The target was a DUF2087 domain-containing protein from Microbacterium.

Target sequence: MSENSWRGIVAALADDRAREVYAHLVLGDSIDMALAPLSPGRRRRVLDTLQSARLVAPIDGGWRVEAEVFRSALAAVPSAVRPAGVDRFFANGRLTVYPSRAADREAVLAHIAERLMTPGRTVTETEVTEKLAVMVDDPVSMRRHLVDAGLLVRSRDGRVYRLAP

Starting minibinder sequence: MKYTMTLEHFKNDGFTVYLAVTKDDDGFEYYTFLGSDESYAKDFAKEFQKALDDGGVIKSPESIYEFASKYFDEH

Backbone model:
Amino acid sequence: MSENSWRGIVAALADDRAREVYAHLVLGDSIDMALAPLSPGRRRRVLDTLQSARLVAPIDGGWRVEAEVFRSALAAVPSAVRPAGVDRFFANGRLTVYPSRAADREAVLAHIAERLMTPGRTVTETEVTEKLAVMVDDPVSMRRHLVDAGLLVRSRDGRVYRLAP
Amino acid sequence: MKYTMTLEHFKNDGFTVYLAVTKDDDGFEYYTFLGSDESYAKDFAKEFQKALDDGGVIKSPESIYEFASKYFDEH
Repeated sequence: MSENSWRGIVAALADDRAREVYAHLVLGDSIDMALAPLSPGRRRRVLDTLQSARLVAPIDGGWRVEAEVFRSALAAVPSAVRPAGVDRFFANGRLTVYPSRAADREAVLAHIAERLMTPGRTVTETEVTEKLAVMVDDPVSMRRHLVDAGLLVRSRDGRVYRLAP
Repeated sequence: MKYTMTLEHFKNDGFTVYLAVTKDDDGFEYYTFLGSDESYAKDFAKEFQKALDDGGVIKSPESIYEFASKYFDEH
């Protein structure tokens, strides 16, 4: 299942004809009746739409609704895009708990770093501190954590910071 | 309002799925499912691009979906 599979599902059901046929199949109606209003070419495309989006699958004598597709599509979304574990440490975009488990700390630090600044941009210590203050209560400690984790690099003269490569 | 379109594809368990992804000036995305046939998807993309270029044809999210629905009925 691709991380883009949810886009396929939404796009497939945005097609009025595909959505109507899908609804008939969900309700247990005859596929022949569901397709009857459509030209032969349109029928083929609607079935391709529903099948390739994984909403239905062919079986002997008909078509079966694939209800698991929705759960599978949600599970295929990357953890960084779907902030499952890390989201529980934030409220309204601000860190509320600095985790005790190392893996959770790593996820929190990565989440903060990717929102902190554009890769390749160099910023001053004041700018970094101001940006961190939006997301955390103790930006000085967080800046140190990011440097210690190798996610943020301080210049040799200590005047500027950038994201690690 | 200006709209731009890209033809995208991805693998979906043995299918290659084609989408037209249309973006407006505010960055909102509108998806049109084109199925698994590459030549059909490319033919759609050509005709949709002509509609985008002609001005006044694609001017709302509704006109994006209406264009696609008519195309699917005719092709």

All structures and binding outcomes here were predicted by computation, and none was measured.

## Variant 1: F33L

The binder's F33, on strand 3, lay against target residues G8, A11, A12, T49, S52 and A53. With leucine there, computed binding was essentially unchanged, and the starting design remained the current lead. L33 no longer reached S52 or A53, and the binder lost hydrogen bonds to target R45. The full reach of the phenyl ring was apparently dispensable.

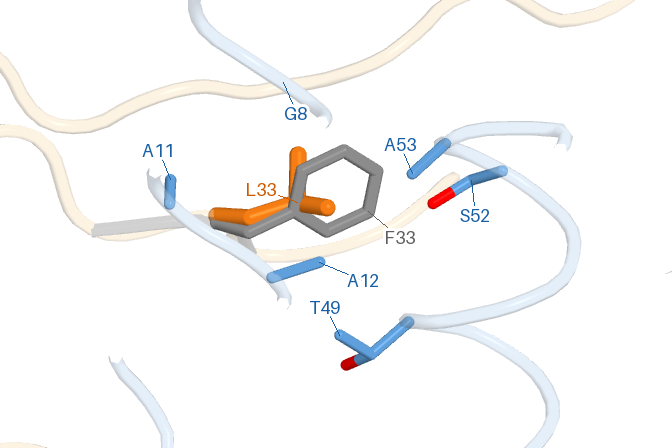
F33L near target G8, A11, A12, T49, S52 and A53, with the old side chain in gray overlaid on the new pose, the new one in orange and target residues in blue. Each close-up shows one of several predicted models, with close polar atoms joined by dashes; the discussion ignores those that don't recur across predictions.

## Variant 2: D37F+F72K

The binder's loop residue D37 grazed target D48, while F72 on helix 2 rested on target R42 and made a backbone hydrogen bond to R45. The predicted effect was positive, and the variant became the current lead. F37 settled against D48, and K72 kept the R42 contact while forming a salt bridge with target D15. Removing an acid near D48 and adding a base near D15 could both have helped, but neither was tested alone.

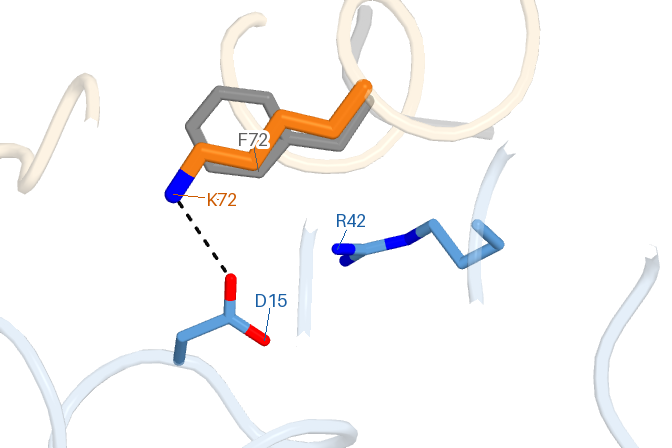
F72K with target D15 and R42.

## Variant 3: D26S+F33N

The binder's D26 sat in a loop without lasting target contact, and F33 still covered the patch around target A11 and T49. Computed binding went up, so both substitutions were carried forward. S26 stayed off the interface, whereas N33 hydrogen-bonded to the backbone of target G8 and touched A11, A12 and T49. That bond was a plausible source of the gain, although a contribution from S26 could not be excluded.

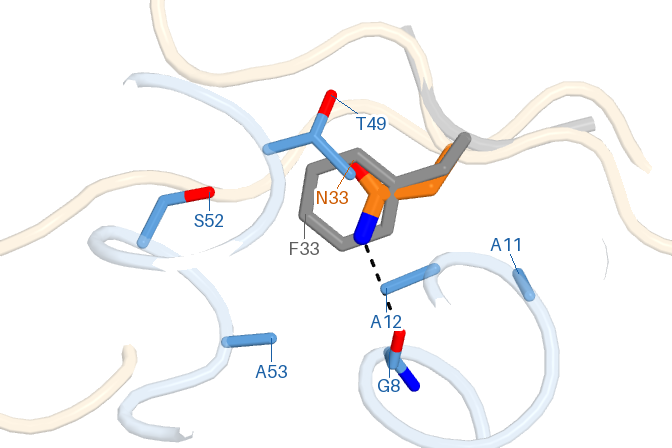
F33N among target G8, A11, A12, T49, S52 and A53.

## Variant 4: L19S

L19, on the binder's strand 2, leaned against target R7. The serine variant was predicted to bind much more weakly and was dropped. S19 had no stable partner on the target, and the salt bridge from binder E8 to R7 disappeared, as did the hydrogen bond from binder N12 to target S5. Leucine probably supported the arginine's aliphatic stem and helped hold the surrounding contacts in place.

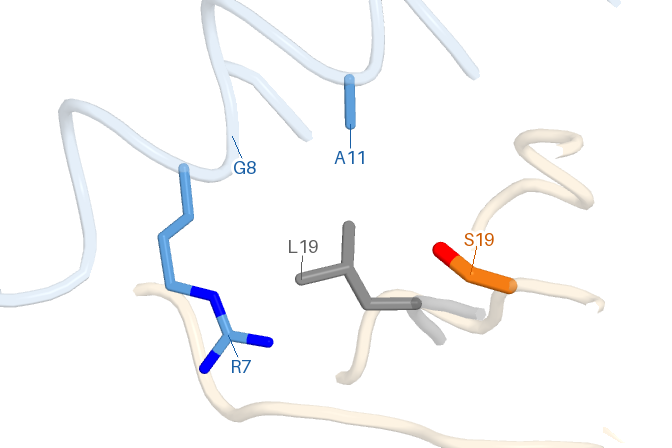
L19S beside target R7, G8 and A11.

## Variant 5: F15A+D73S

The binder's F15, on strand 2, contacted target Q51, S52 and R54, and D73 on helix 2 formed salt bridges with target R17 and R42. Computed binding went down, leaving the current lead in place. A15 only brushed S52, and S73 made no persistent contact. The lost ring surface, the lost charge pairing or both could have been responsible.

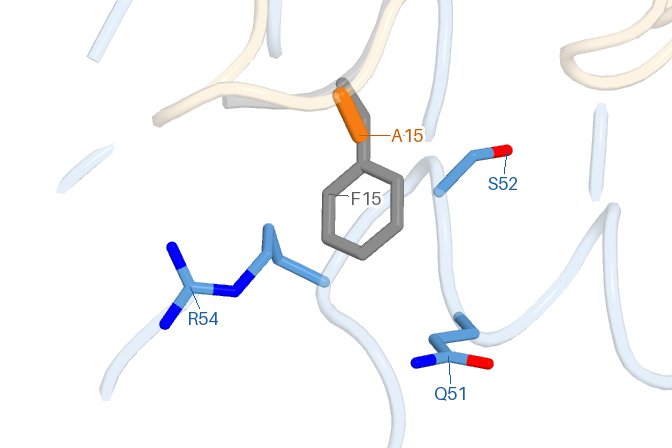
F15A with target Q51, S52 and R54.

## Variant 6: S36N+D73K

The binder's loop residue S36 hydrogen-bonded to target D48 through both backbone and side chain, while D73 paired with target R17 and R42. The predicted effect was strongly negative, and neither substitution was kept. The complex could not be modelled reliably, so the new contacts were unknown. Repulsion between lysine and the arginines was one possible cause, and a poor fit of asparagine at D48 was another.

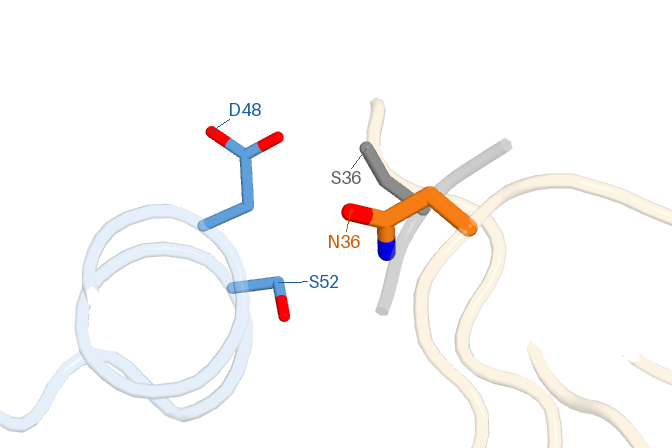
S36N near target D48 and S52.

## Variant 7: N33H

In the current lead, N33 bonded to the backbone of target G8 and touched A11, A12 and T49. The histidine variant was predicted to bind more tightly and took over as the current lead. H33 lay against the same residues without that hydrogen bond. Its compact ring may have filled the patch better than asparagine while remaining polar.

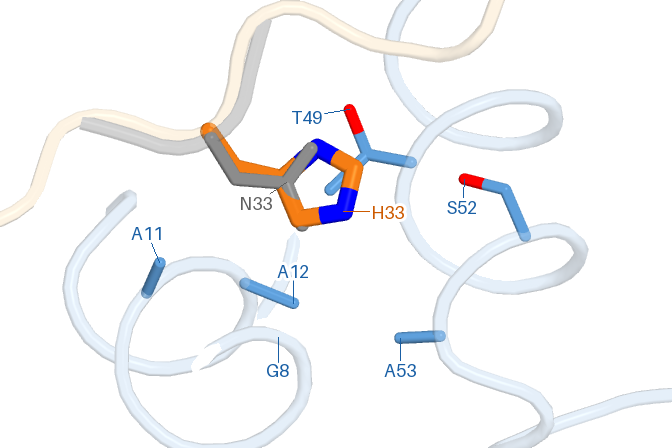
N33H near target G8, A11, A12, T49, S52 and A53, with the old binder overlaid on the new pose.

## Variant 8: F10S

F10, on the binder's strand 1, covered S2, N4 and S5 near the target's N terminus. Serine lowered computed binding and was not retained. S10 made no lasting contact, and hydrogen bonds from binder N12, D13 and Y31 to target S5, M1 and R7, respectively, also vanished. The ring seemed to steady this end of the target against the binder's sheet.

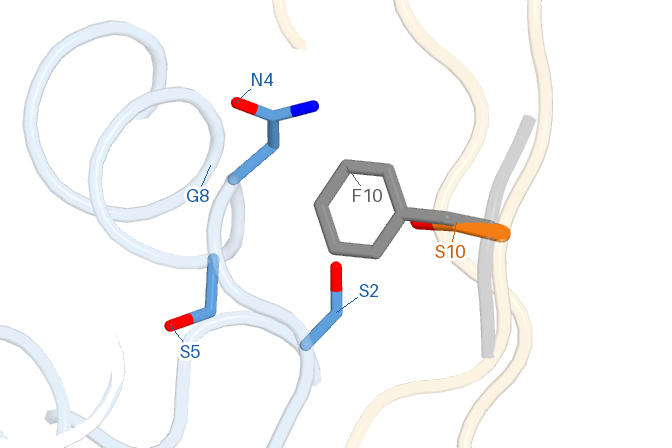
F10S with target S2, N4, S5 and G8.

## Variant 9: E8D+F15L

The binder's E8, on strand 1, formed a salt bridge with target R7, and F15 spanned target Q51, S52 and R54. Together the substitutions had a negative predicted effect, so the current lead stood. D8 preserved the salt bridge, while L15 reached Q51 and S52 but not R54. Reduced coverage at position 15 was a possible explanation, though the shorter acid might also have paired less well.

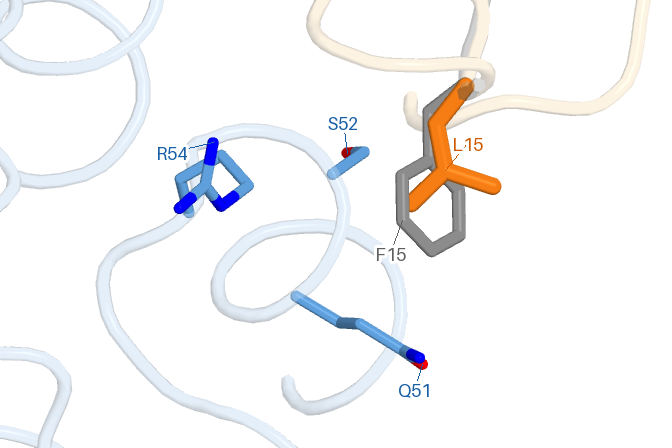
F15L beside target Q51, S52 and R54.

## Variant 10: Y40W

Y40, on the binder's helix 1, rested against target R45. Tryptophan left computed binding about level and was not adopted. W40 met the same arginine and found no new partner, suggesting that extra aromatic surface offered little here.

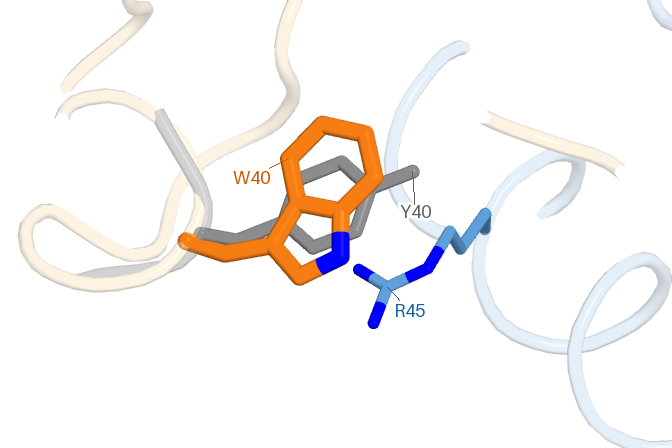
Y40W next to target R45.

## Variant 11: K11T

The binder's K11, on strand 1, made only glancing contact with target S2. With threonine, the design was predicted to bind more weakly, so lysine stayed. T11 grazed S2 in the same way, and the contacts did not explain the decline.

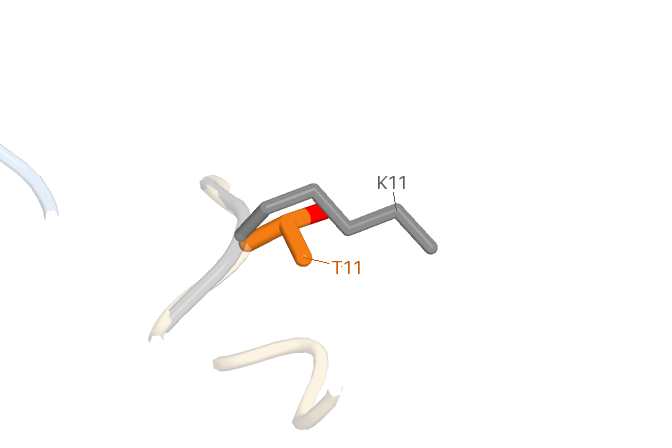
K11T, with no target residue close enough to be drawn.

## Variant 12: D13F+F15Y

The binder's loop residue D13 hydrogen-bonded to the backbone of target M1 and touched R54, while F15 lay over target Q51, S52 and R54. Computed binding fell, and the pair was set aside. F13 contacted M1 and R54 without the hydrogen bond, and Y15 kept the ring's contacts while adding a hydrogen bond to Q51. Losing the acid near R54 may have outweighed that addition, but the two effects were not separated.

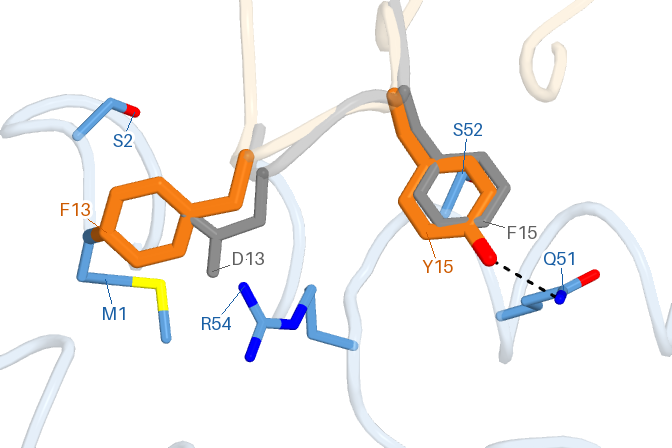
D13F+F15Y with target M1, S2, Q51, S52 and R54.

## Variant 13: Y40E

The binder's Y40 still leaned on target R45. Glutamate had a positive predicted effect, making this variant the current lead. E40 formed a salt bridge with target R44, despite lying near the like-charged D48. Elsewhere, binder H33 gained a hydrogen bond to target S52, and binder K72 came against R45. Charge pairing probably suited this arginine-rich stretch better than a tyrosine or tryptophan ring did.

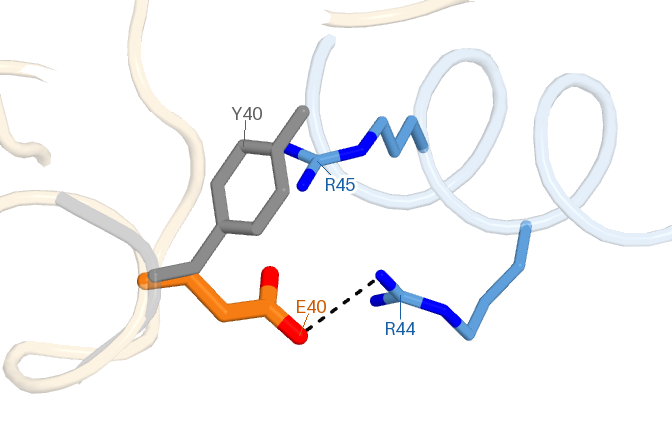
Y40E with target R44 and R45.

## Variant 14: F10Q+K72A

The binder's F10 touched target N4 and S5, while K72 paired with target D15 and lay along R42 and R45. Computed binding dropped sharply, and the variant was discarded. Q10 hydrogen-bonded to target R7, but the hydrogen bonds lost with F10S were lost again. A72 retained only the R42 contact. Disrupting two regions at once could have accounted for the size of the drop.

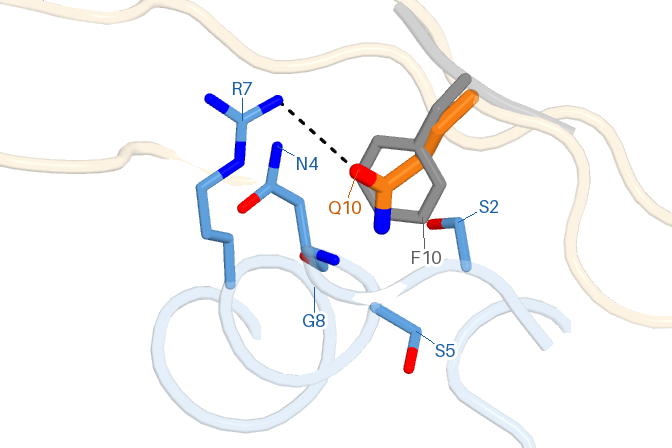
F10Q among target S2, N4, S5, R7 and G8.

## Variant 15: H33N+H75Q

The binder's H33 covered target G8, A11, A12 and T49 and hydrogen-bonded to S52, and its terminal H75 made a backbone hydrogen bond to target R45. The predicted effect was negative, so both histidines stayed. N33 regained the G8 backbone bond but lacked the one to S52, and Q75 simply rested on R45. This agreed with the earlier preference for histidine at position 33, although Q75 may have contributed.

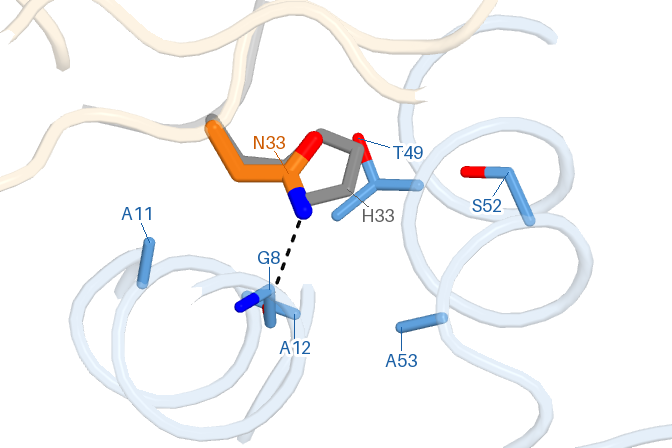
H33N near target G8, A11, A12, T49, S52 and A53.

## Variant 16: H33F+E40F

In the current lead, H33 bonded to target S52 and E40 paired with target R44. The double phenylalanine variant was predicted to bind far more weakly and was not kept. F33 extended to target S52 and A53 but could not supply the hydrogen bond, and F40 lay on target R45 with no salt bridge. Nonpolar contact apparently could not replace these polar interactions, though each position's share was unresolved.

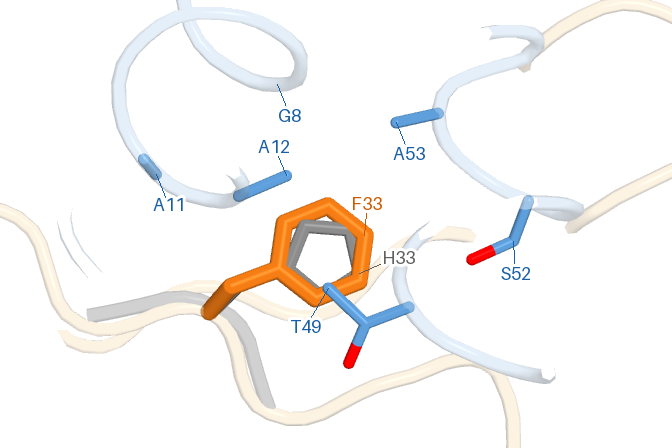
H33F with target G8, A11, A12, T49, S52 and A53.

## Variant 17: H33S+G35R

On the binder's strand 3, H33 filled the patch between target G8 and S52, and G35 skimmed target D48. Computed binding went down steeply, and the current lead was retained. S33 touched only target A11, while R35 pressed against the like-charged target R45. Binder F37 lost its contact with D48, and binder E40 its salt bridge with target R44. An underfilled patch, crowding and repulsion were all plausible contributors.

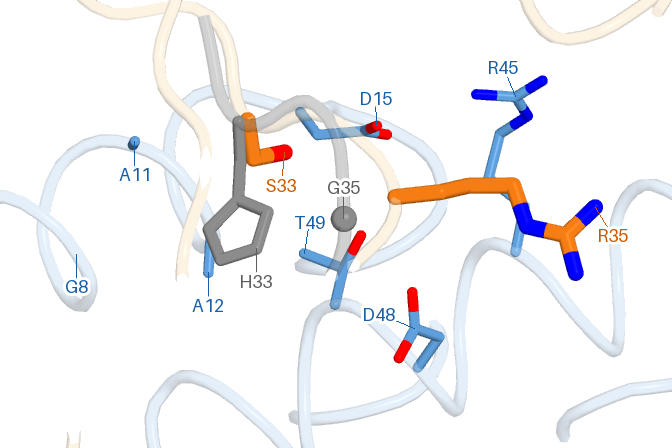
H33S+G35R among target G8, A11, A12, D15, R45, D48 and T49.

## The resulting design

The best design was variant 13, which carried D26S+F33H+D37F+Y40E+F72K. It was predicted to bind much more tightly than the starting design, with a confidently modelled interface.

Final sequence: MKYTMTLEHFKNDGFTVYLAVTKDDSGFEYYTHLGSFESEAKDFAKEFQKALDDGGVIKSPESIYEFASKYKDEH

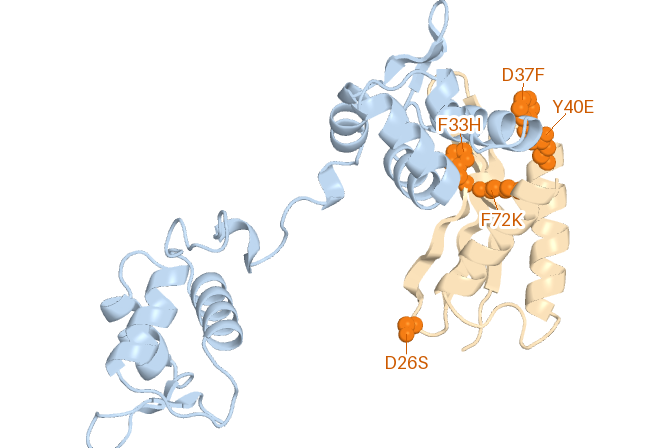
The final complex, with the target in pale blue, the binder in pale orange and side chains that differ from the start as orange spheres.

## What the predictions favored

On the binder's sheet, the predictions favored substantial hydrophobic side chains: F10 against target N4 and S5, and L19 against target R7. Paired substitutions also pointed to F15 over target Q51 and S52. At binder position 33, histidine's small polar ring fared best, covering target G8, A11, A12 and T49 within hydrogen-bonding reach of S52.

Around the sheet, they favored complementary charges, most clearly binder E40 opposite target R44. Binder K72 opposite target D15, and D73 opposite target R17 and R42, fitted the same pattern but were only changed alongside other positions. That caveat also applied to binder D13 near target M1 and R54, and to binder S36 and F37 at target D48.

The changes to avoid were shrinking the hydrophobic anchors to small polar residues and, on the evidence of paired substitutions, trading polar bonds for aromatic bulk or placing positive charge at binder positions 35 and 73, beside the target's arginines.